# Shaping a minibinder against a salmon louse crystallin-domain protein

A site built mostly from loops and strands poses a mixed chemical problem. Its exposed backbone needs hydrogen-bond partners to replace water, while its nonpolar side chains need cover that leaves neighboring charges satisfied. Here that surface belongs to the beta/gamma crystallin 'Greek key' domain-containing protein of *Lepeophtheirus salmonis*, and the binder is a 68-residue miniprotein. All structures and binding effects described here are computed, not measured.

Target sequence: MKKKSYTTIPSIDKMKVLLSLTLLFGISLGALDKGNNLNIKLYSETNLRGISKDIYSYEEDMQLIGFNNKAKSAIVNGIWLLYEETNFNRGKYNKMVSYTWGKNNKINNLGGINGKVSSIRYSGVEDLNANTLNFYEGPGFMGIEQYVYKDAPKLKYDNFGKSIIISGCKPWTLYEKANFAGKRICVYPASLTSPCKPGFFETPTAFGNFGNVVSSARLGCFSKSSFVAKPFIEGESKSIHLFDN

Starting binder: LPTVDDLSDAQRKVLAVYLLVSRRNLKGSGRAGTAAAEEEEAAAVQIQIEDLLKADLDDDDTTVVIQK

Modelled complex:
Amino acid sequence: MKKKSYTTIPSIDKMKVLLSLTLLFGISLGALDKGNNLNIKLYSETNLRGISKDIYSYEEDMQLIGFNNKAKSAIVNGIWLLYEETNFNRGKYNKMVSYTWGKNNKINNLGGINGKVSSIRYSGVEDLNANTLNFYEGPGFMGIEQYVYKDAPKLKYDNFGKSIIISGCKPWTLYEKANFAGKRICVYPASLTSPCKPGFFETPTAFGNFGNVVSSARLGCFSKSSFVAKPFIEGESKSIHLFDN
Amino acid sequence: LPTVDDLSDAQRKVLAVYLLVSRRNLKGSGRAGTAAAEEEEAAAVQIQIEDLLKADLDDDDTTVVIQK
Repeated sequence: MKKKSYTTIPSIDKMKVLLSLTLLFGISLGALDKGNNLNIKLYSETNLRGISKDIYSYEEDMQLIGFNNKAKSAIVNGIWLLYEETNFNRGKYNKMVSYTWGKNNKINNLGGINGKVSSIRYSGVEDLNANTLNFYEGPGFMGIEQYVYKDAPKLKYDNFGKSIIISGCKPWTLYEKANFAGKRICVYPASLTSPCKPGFFETPTAFGNFGNVVSSARLGCFSKSSFVAKPFIEGESKSIHLFDN
Repeated sequence: LPTVDDLSDAQRKVLAVYLLVSRRNLKGSGRAGTAAAEEEEAAAVQIQIEDLLKADLDDDDTTVVIQK
């Protein structure tokens, strides 16, 4: 299911946009139905070899699609998170996550997570230039996800998030209290100019020890305290082991 | 249009970090000094100035961490 792709279209009903595209193009051809550019193609061998699986949605359990512990290489469109355990490592101790981003980004070797991928999801939306802010329950983008694409004076989950991913070319201000109040920090993506490059903040220490502190967020930087994401070259992937909090 | 001269000292410090990050990104991209990059930066700076004039900054601690 492509939950996030439809929330980035401002002022347009997501259902009307999706339905309109389907009707206008008469999408009925299997090969042509792959017009969604938020996807990952997994391969069972390194170097884009072996059997393959196209993935367009969150997969909590890769066994349900016949690809559990098989992936060793991939072609990536969007921001993608590959987890050693089912349910996005939720409630698990010392499990790996691998993450990457790009457009047609070919990863010939998934490295330490080779043959261990048991769940997978994307972060953000198809357009890597769209501004999104994505919070995760635990470190290493683990567990429950909360996301916003505009100013949020009251987040759905209050005092939530031990890791975050931002997309687009703009920083965000994270606030301790609702309605943009209290202590605050800015988090910057890896690039402020197009083409935008996402920012990955794997643990609370990466963003000013604001783990489980944030109650509102606003697009733009309105704090004297700033935390800037590492450069992350398109065409690379990173893997980490983090404890379940 | 408002300019940098309309910003308080605190607001200018926030803008300065924004520019530092933006220029680091442009230098790494090889686009520094191109007309397109300058136009994009100027437009982004103008939006940031306008937003800062509406913001309250007075109670924040000053900390800047740029991850390697």

Each variant is compared with the reference, the best design so far, beginning with the starting binder. Residues cited with numbers up to 68 are the binder's, and higher numbers are the target's.

## 1. Positions 22, 35 and 62

This variant has phenylalanine in place of Ser22, glutamate in place of Ala35 and aspartate in place of Thr62. Ser22, in the first helix, grazes target Leu192 and Thr193, and loop residue Thr62 grazes Lys224 and Ser225. Ala35, in the second helix, has no steady partner.

The variant ranks far worse. It cannot be placed reliably on the target, so contacts do not reveal which swap is responsible.

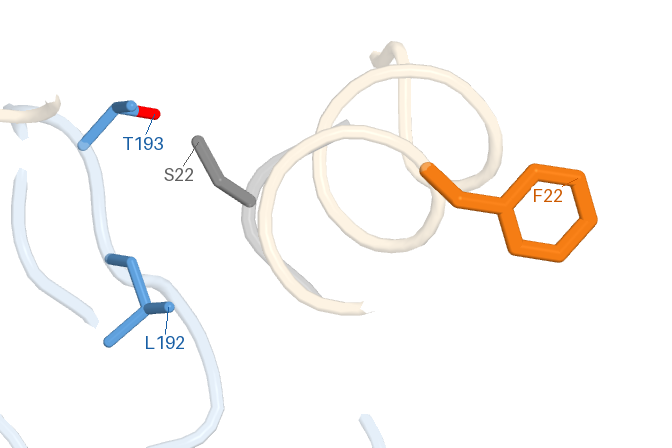
Phenylalanine in place of Ser22, overlaid on the reference pose near Leu192 and Thr193, with the old side chain gray, the new one orange and target residues blue. Dashes in these pictures mark polar contacts in a single prediction; the text counts only contacts that most of the models share.

## 2. Positions 17, 21 and 24

The first helix takes lysine in place of Val17, isoleucine in place of Val21 and alanine in place of Arg24. Both valines rest on target Tyr188, with Val21 also meeting Leu192 and Val228. Arg24 skims Ala190, Val228, Ala229 and Pro231.

Predicted binding is weaker, and the binder's position becomes uncertain. A charge in this nonpolar cluster is one plausible cause.

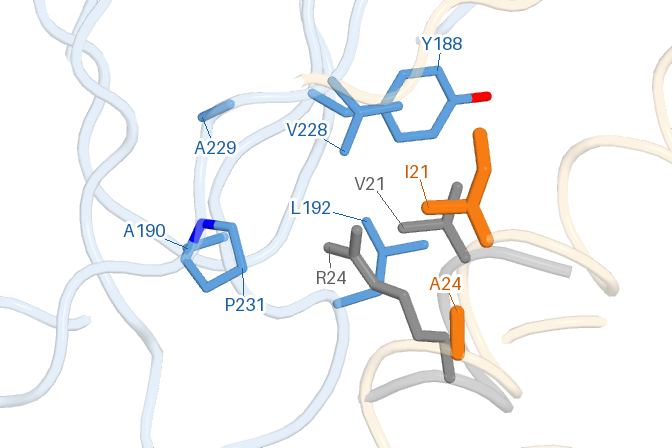
Isoleucine in place of Val21 and alanine in place of Arg24, near target Tyr188, Leu192, Val228 and Pro231.

## 3. Position 14

The only swap is leucine in place of Val14, a first-helix residue lying against target Cys221 and Lys224.

This is predicted to diminish binding sharply, and no dependable complex emerges. Both side chains are nonpolar, so leucine's greater length or different branching probably fits poorly.

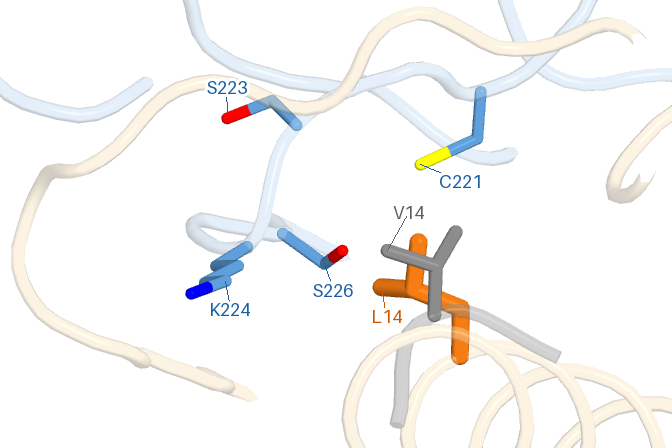
Leucine in place of Val14, near target Cys221 and Lys224.

## 4. Positions 18, 26 and 51

Here the binder carries phenylalanine in place of Tyr18, histidine in place of Leu26 and leucine in place of Asp51. In the first helix, Tyr18 covers target Leu192 and Leu26 brushes Thr193. In the second, Asp51 meets Phe222.

The variant ranks worse, with no clear docking position. Losing the tyrosine hydroxyl or the aspartate charge could matter, but neither change is tested alone.

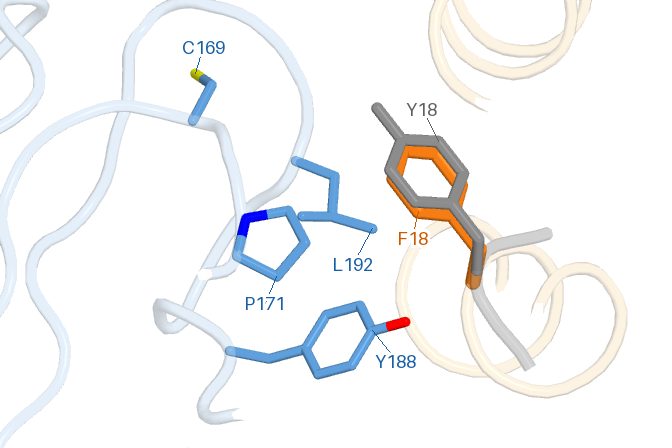
Phenylalanine in place of Tyr18, near target Tyr188 and Leu192.

## 5. Positions 57, 61 and 64

The swaps are tyrosine in place of Leu57, tryptophan in place of Asp61 and threonine in place of Val64. In the loop before the binder's strand, Leu57 contacts target Phe222 and the Asp61 backbone hydrogen-bonds to Ser225. Strand residue Val64 lightly touches Lys224 and Ser226.

A much weaker binder is expected. Its contacts are unresolved, though two bulky rings might distort the approach to the strand.

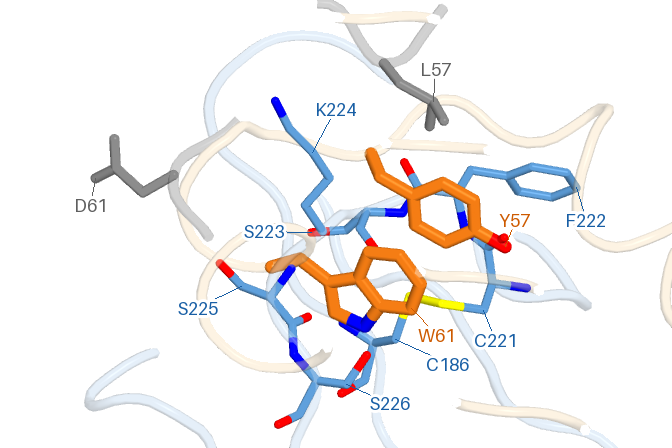
Tryptophan in place of Asp61 and tyrosine in place of Leu57, overlaid on the reference pose near target Phe222 and Ser225.

## 6. Positions 18, 51 and 62

This variant puts methionine in place of Tyr18, glycine in place of Asp51 and asparagine in place of Thr62. Tyr18 and Asp51 lean on target Leu192 and Phe222 respectively, while Thr62 just reaches Lys224 and Ser225.

Predicted binding is greatly reduced, leaving no trustworthy arrangement to inspect. Glycine may loosen the second helix, and methionine lacks tyrosine's flat face.

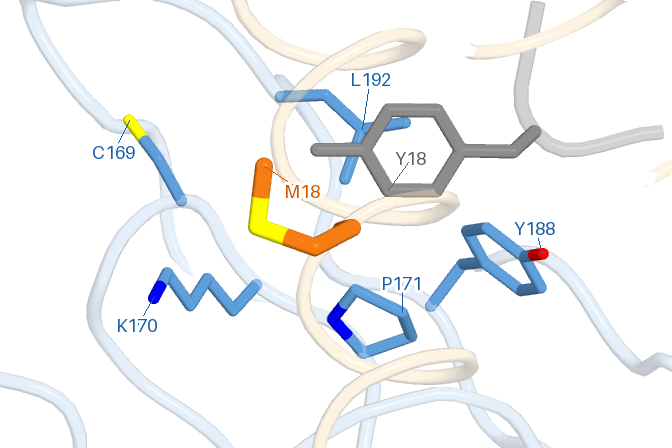
Methionine in place of Tyr18, overlaid on the reference pose near target Tyr188 and Leu192.

## 7. Positions 21, 47 and 64

Next come serine in place of Val21, tyrosine in place of Ile47 and asparagine in place of Val64. Val21 sits among target Tyr188, Leu192 and Val228. Second-helix Ile47 grazes Lys170, and Val64 grazes Lys224 and Ser226.

The combination ranks far worse and has no settled placement. Serine plausibly leaves the nonpolar cluster poorly covered, and asparagine generally suits strands less well than valine.

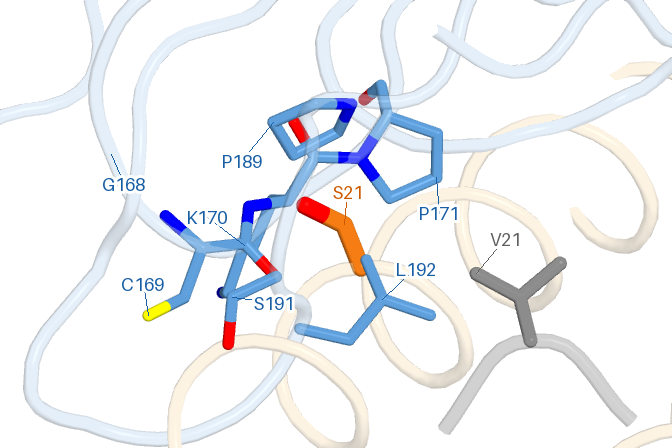
Serine in place of Val21, overlaid on the reference pose near target Pro189, Ser191 and Leu192.

## 8. Positions 18, 51 and 65

The binder receives valine in place of Tyr18, isoleucine in place of Asp51 and tyrosine in place of Val65. Tyr18 touches target Leu192, and Asp51 touches Phe222. Strand residue Val65 pairs its backbone with Ser226 and Val228 and lies against Phe227.

Predicted binding is far weaker, and the geometry is unclear. Every variant that replaces Tyr18 also replaces Asp51, so their contributions cannot be separated.

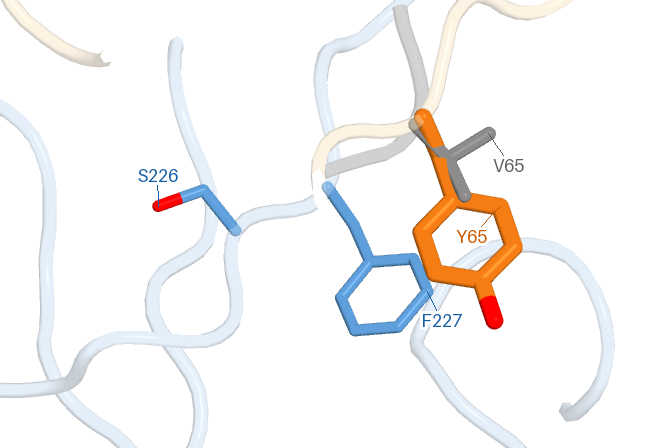
Tyrosine in place of Val65, near target Ser226 and Phe227.

## 9. Position 63

The strand takes glutamate in place of Thr63, whose backbone hydrogen-bonds to target Lys224, Ser225 and Ser226. The threonine also rests against Ser225 and Phe227.

Predicted binding is essentially unchanged, and the starting binder remains the reference. Glu63 keeps the Ser226 backbone pairing and the Phe227 contact but loses the others. Backbone pairing needs no particular side chain, which may explain the tolerance.

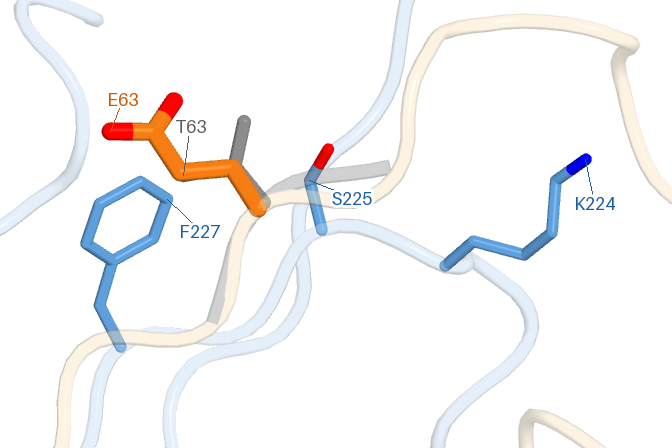
Glutamate in place of Thr63, near target Lys224, Ser225 and Phe227.

## 10. Position 25

The first helix takes serine in place of Asn25, which hydrogen-bonds to the backbone of target Ala190 and Leu192 and touches Ser191.

The variant ranks far better and becomes the reference. Ser25 keeps the Leu192 bond and nestles against Ser191, Leu192 and Thr193, although the Ala190 bond disappears and binder Glu40 loses contact with Thr193. The shorter side chain probably lets this loop fit more closely against the helix.

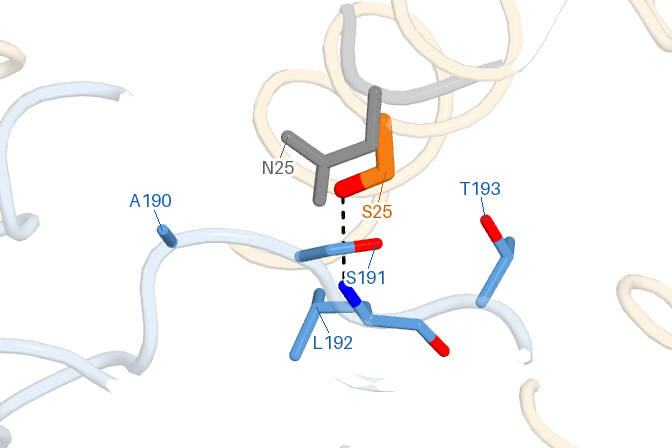
Serine in place of Asn25, beside target Ala190 through Thr193.

## 11. Position 22

Phenylalanine in place of Ser22 now appears alone, at a position that only brushes target Leu192 and Thr193.

The swap is predicted to boost binding and is carried forward. The ring lies against both residues, probably burying surface that serine leaves open. Elsewhere, binder Arg31 and Asp59 gain hydrogen bonds to Thr193 and Ser223 respectively, and Asp58 trades packing against Arg184 for a backbone hydrogen bond. The loss in variant 1 may therefore reflect its companion swaps or the presence of Asn25.

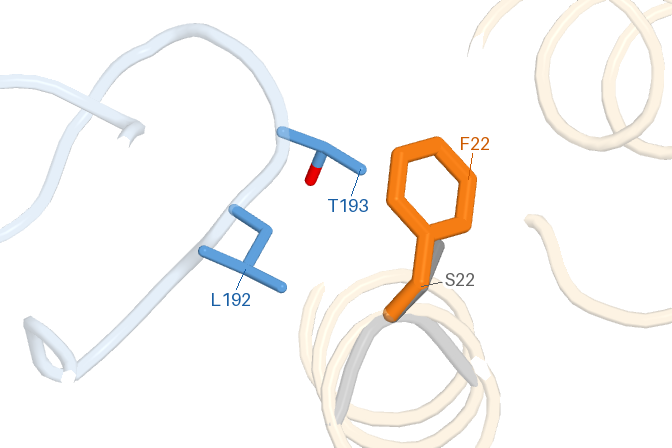
Phenylalanine in place of Ser22, beside target Leu192 and Thr193.

## 12. Position 57

This variant has valine in place of Leu57, the loop residue resting on target Phe222 and Ser223.

It is expected to be a much weaker binder, and Leu57 stays. No reliable complex shows why, but the shorter valine may fail to reach Phe222.

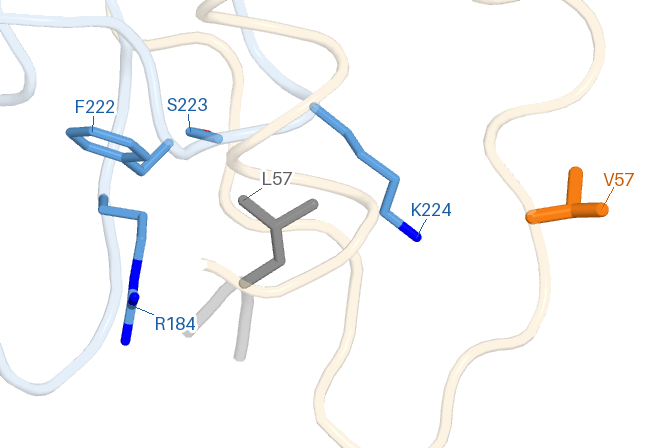
Valine in place of Leu57, overlaid on the reference pose near target Phe222 and Ser223.

## 13. Positions 28, 47 and 68

The swaps are leucine in place of Gly28, glutamate in place of Ile47 and aspartate in place of Lys68. Neither helical residue, Gly28 or Ile47, has a steady target contact in the reference. Terminal Lys68 skims Lys230 and Pro231.

Predicted binding is improved, and all three swaps enter the reference. Leu28 covers target Pro231, Glu47 forms a salt bridge with Lys170, and Asp68 remains peripheral. Added nonpolar contact and charge pairing could both contribute.

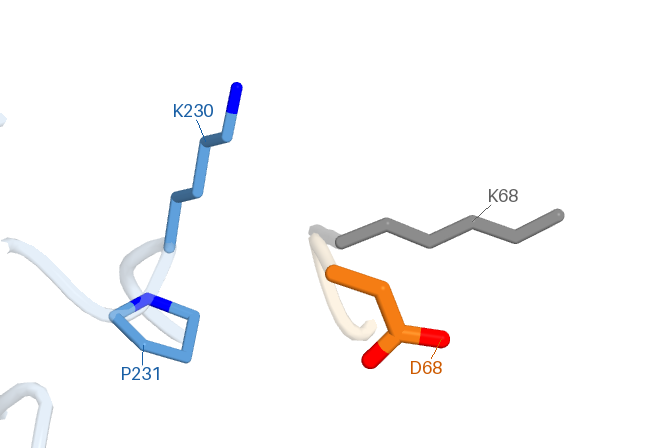
Aspartate in place of Lys68, near target Lys230 and Pro231.

## 14. Positions 31, 57 and 67

Three loop positions change, with lysine in place of Arg31, phenylalanine in place of Leu57 and arginine in place of Gln67. Arg31 hydrogen-bonds to target Thr193 and the Ser194 backbone, and Leu57 contacts Phe222. Gln67 pairs with the Val228 backbone and touches Lys230.

This variant ranks better and becomes the reference. Arg67 keeps glutamine's contacts, adding a salt bridge to Glu202 and a hydrogen bond to the Phe200 backbone. Phe57 lies against Phe222 and Ser223, while Lys31 keeps only the Ser194 bond. Together, the gains apparently outweigh lost contacts from binder Val14 to Lys224, Gln48 to Cys221 and Asp51 to Phe222.

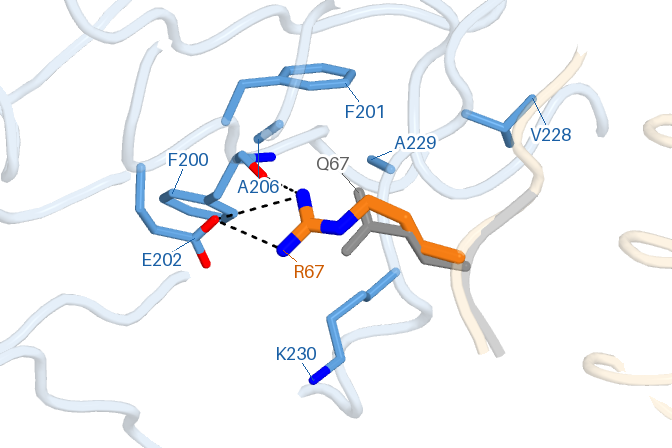
Arginine in place of Gln67, near target Phe200, Glu202, Val228 and Lys230.

## 15. Positions 14, 25 and 63

The binder takes threonine in place of Val14, phenylalanine in place of Ser25 and leucine in place of Thr63. Val14 touches target Cys221. Ser25 meets Ser191 and Thr193 and bonds to the Leu192 backbone. Thr63 contacts Phe227 and bonds through its backbone to Ser225 and Ser226.

Predicted binding is much weaker, so the reference stands. The bound arrangement is uncertain, but phenylalanine cannot supply serine's side-chain hydrogen bond and may crowd the loop. The other swaps may also contribute.

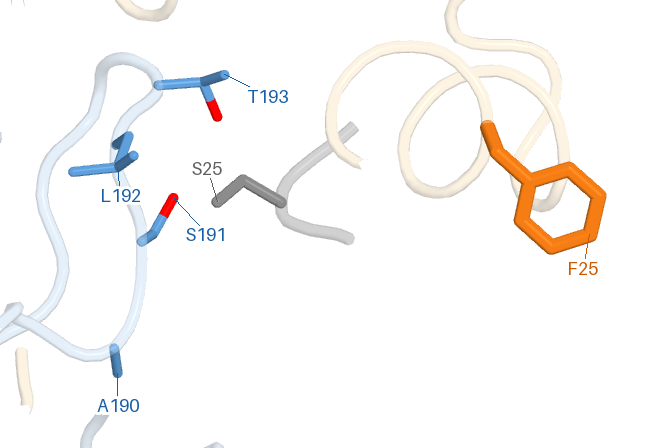
Phenylalanine in place of Ser25, overlaid on the reference pose near target Ala190 through Thr193.

## What this target wants from a binder

The best design is variant 14, which ranks far better than the start. It carries Phe22, Ser25, Leu28, Lys31, Glu47, Phe57, Arg67 and Asp68.

Final binder: LPTVDDLSDAQRKVLAVYLLVFRRSLKLSGKAGTAAAEEEEAAAVQEQIEDLLKADFDDDDTTVVIRD

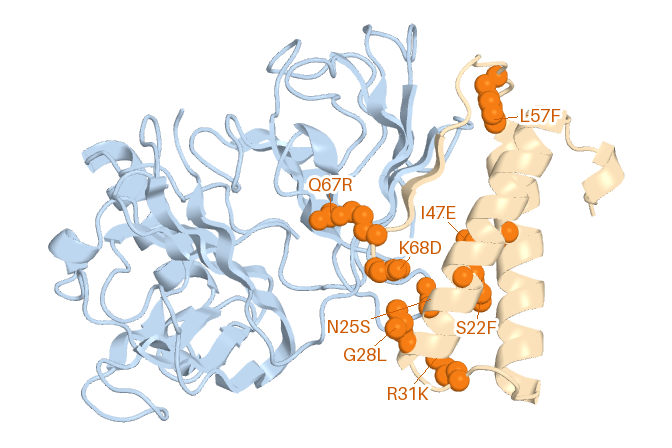
The final complex, with the target pale blue, the binder pale orange and side chains that differ from the start as orange spheres.

The predictions favor a largely nonpolar face on the first helix, with Val14 against target Cys221 and Val17, Tyr18 and Val21 over the Tyr188 and Leu192 patch. Single swaps support small, hydrogen-bonding serine at 25 and, alongside it, an aromatic ring at 22. Binder residues 63, 65 and 67 provide backbone pairing with target Ser226 and Val228.

With support only from grouped swaps, the predictions also favor leucine at 28 over Pro231, phenylalanine at 57 against Phe222, an acid at 47 facing Lys170 and arginine at 67 facing Glu202.

The clearest swaps to avoid are leucine at 14 and valine at 57. Combined swaps also caution against polar residues at 17 or 21, bulk at 25, and replacing Tyr18 and Asp51 together.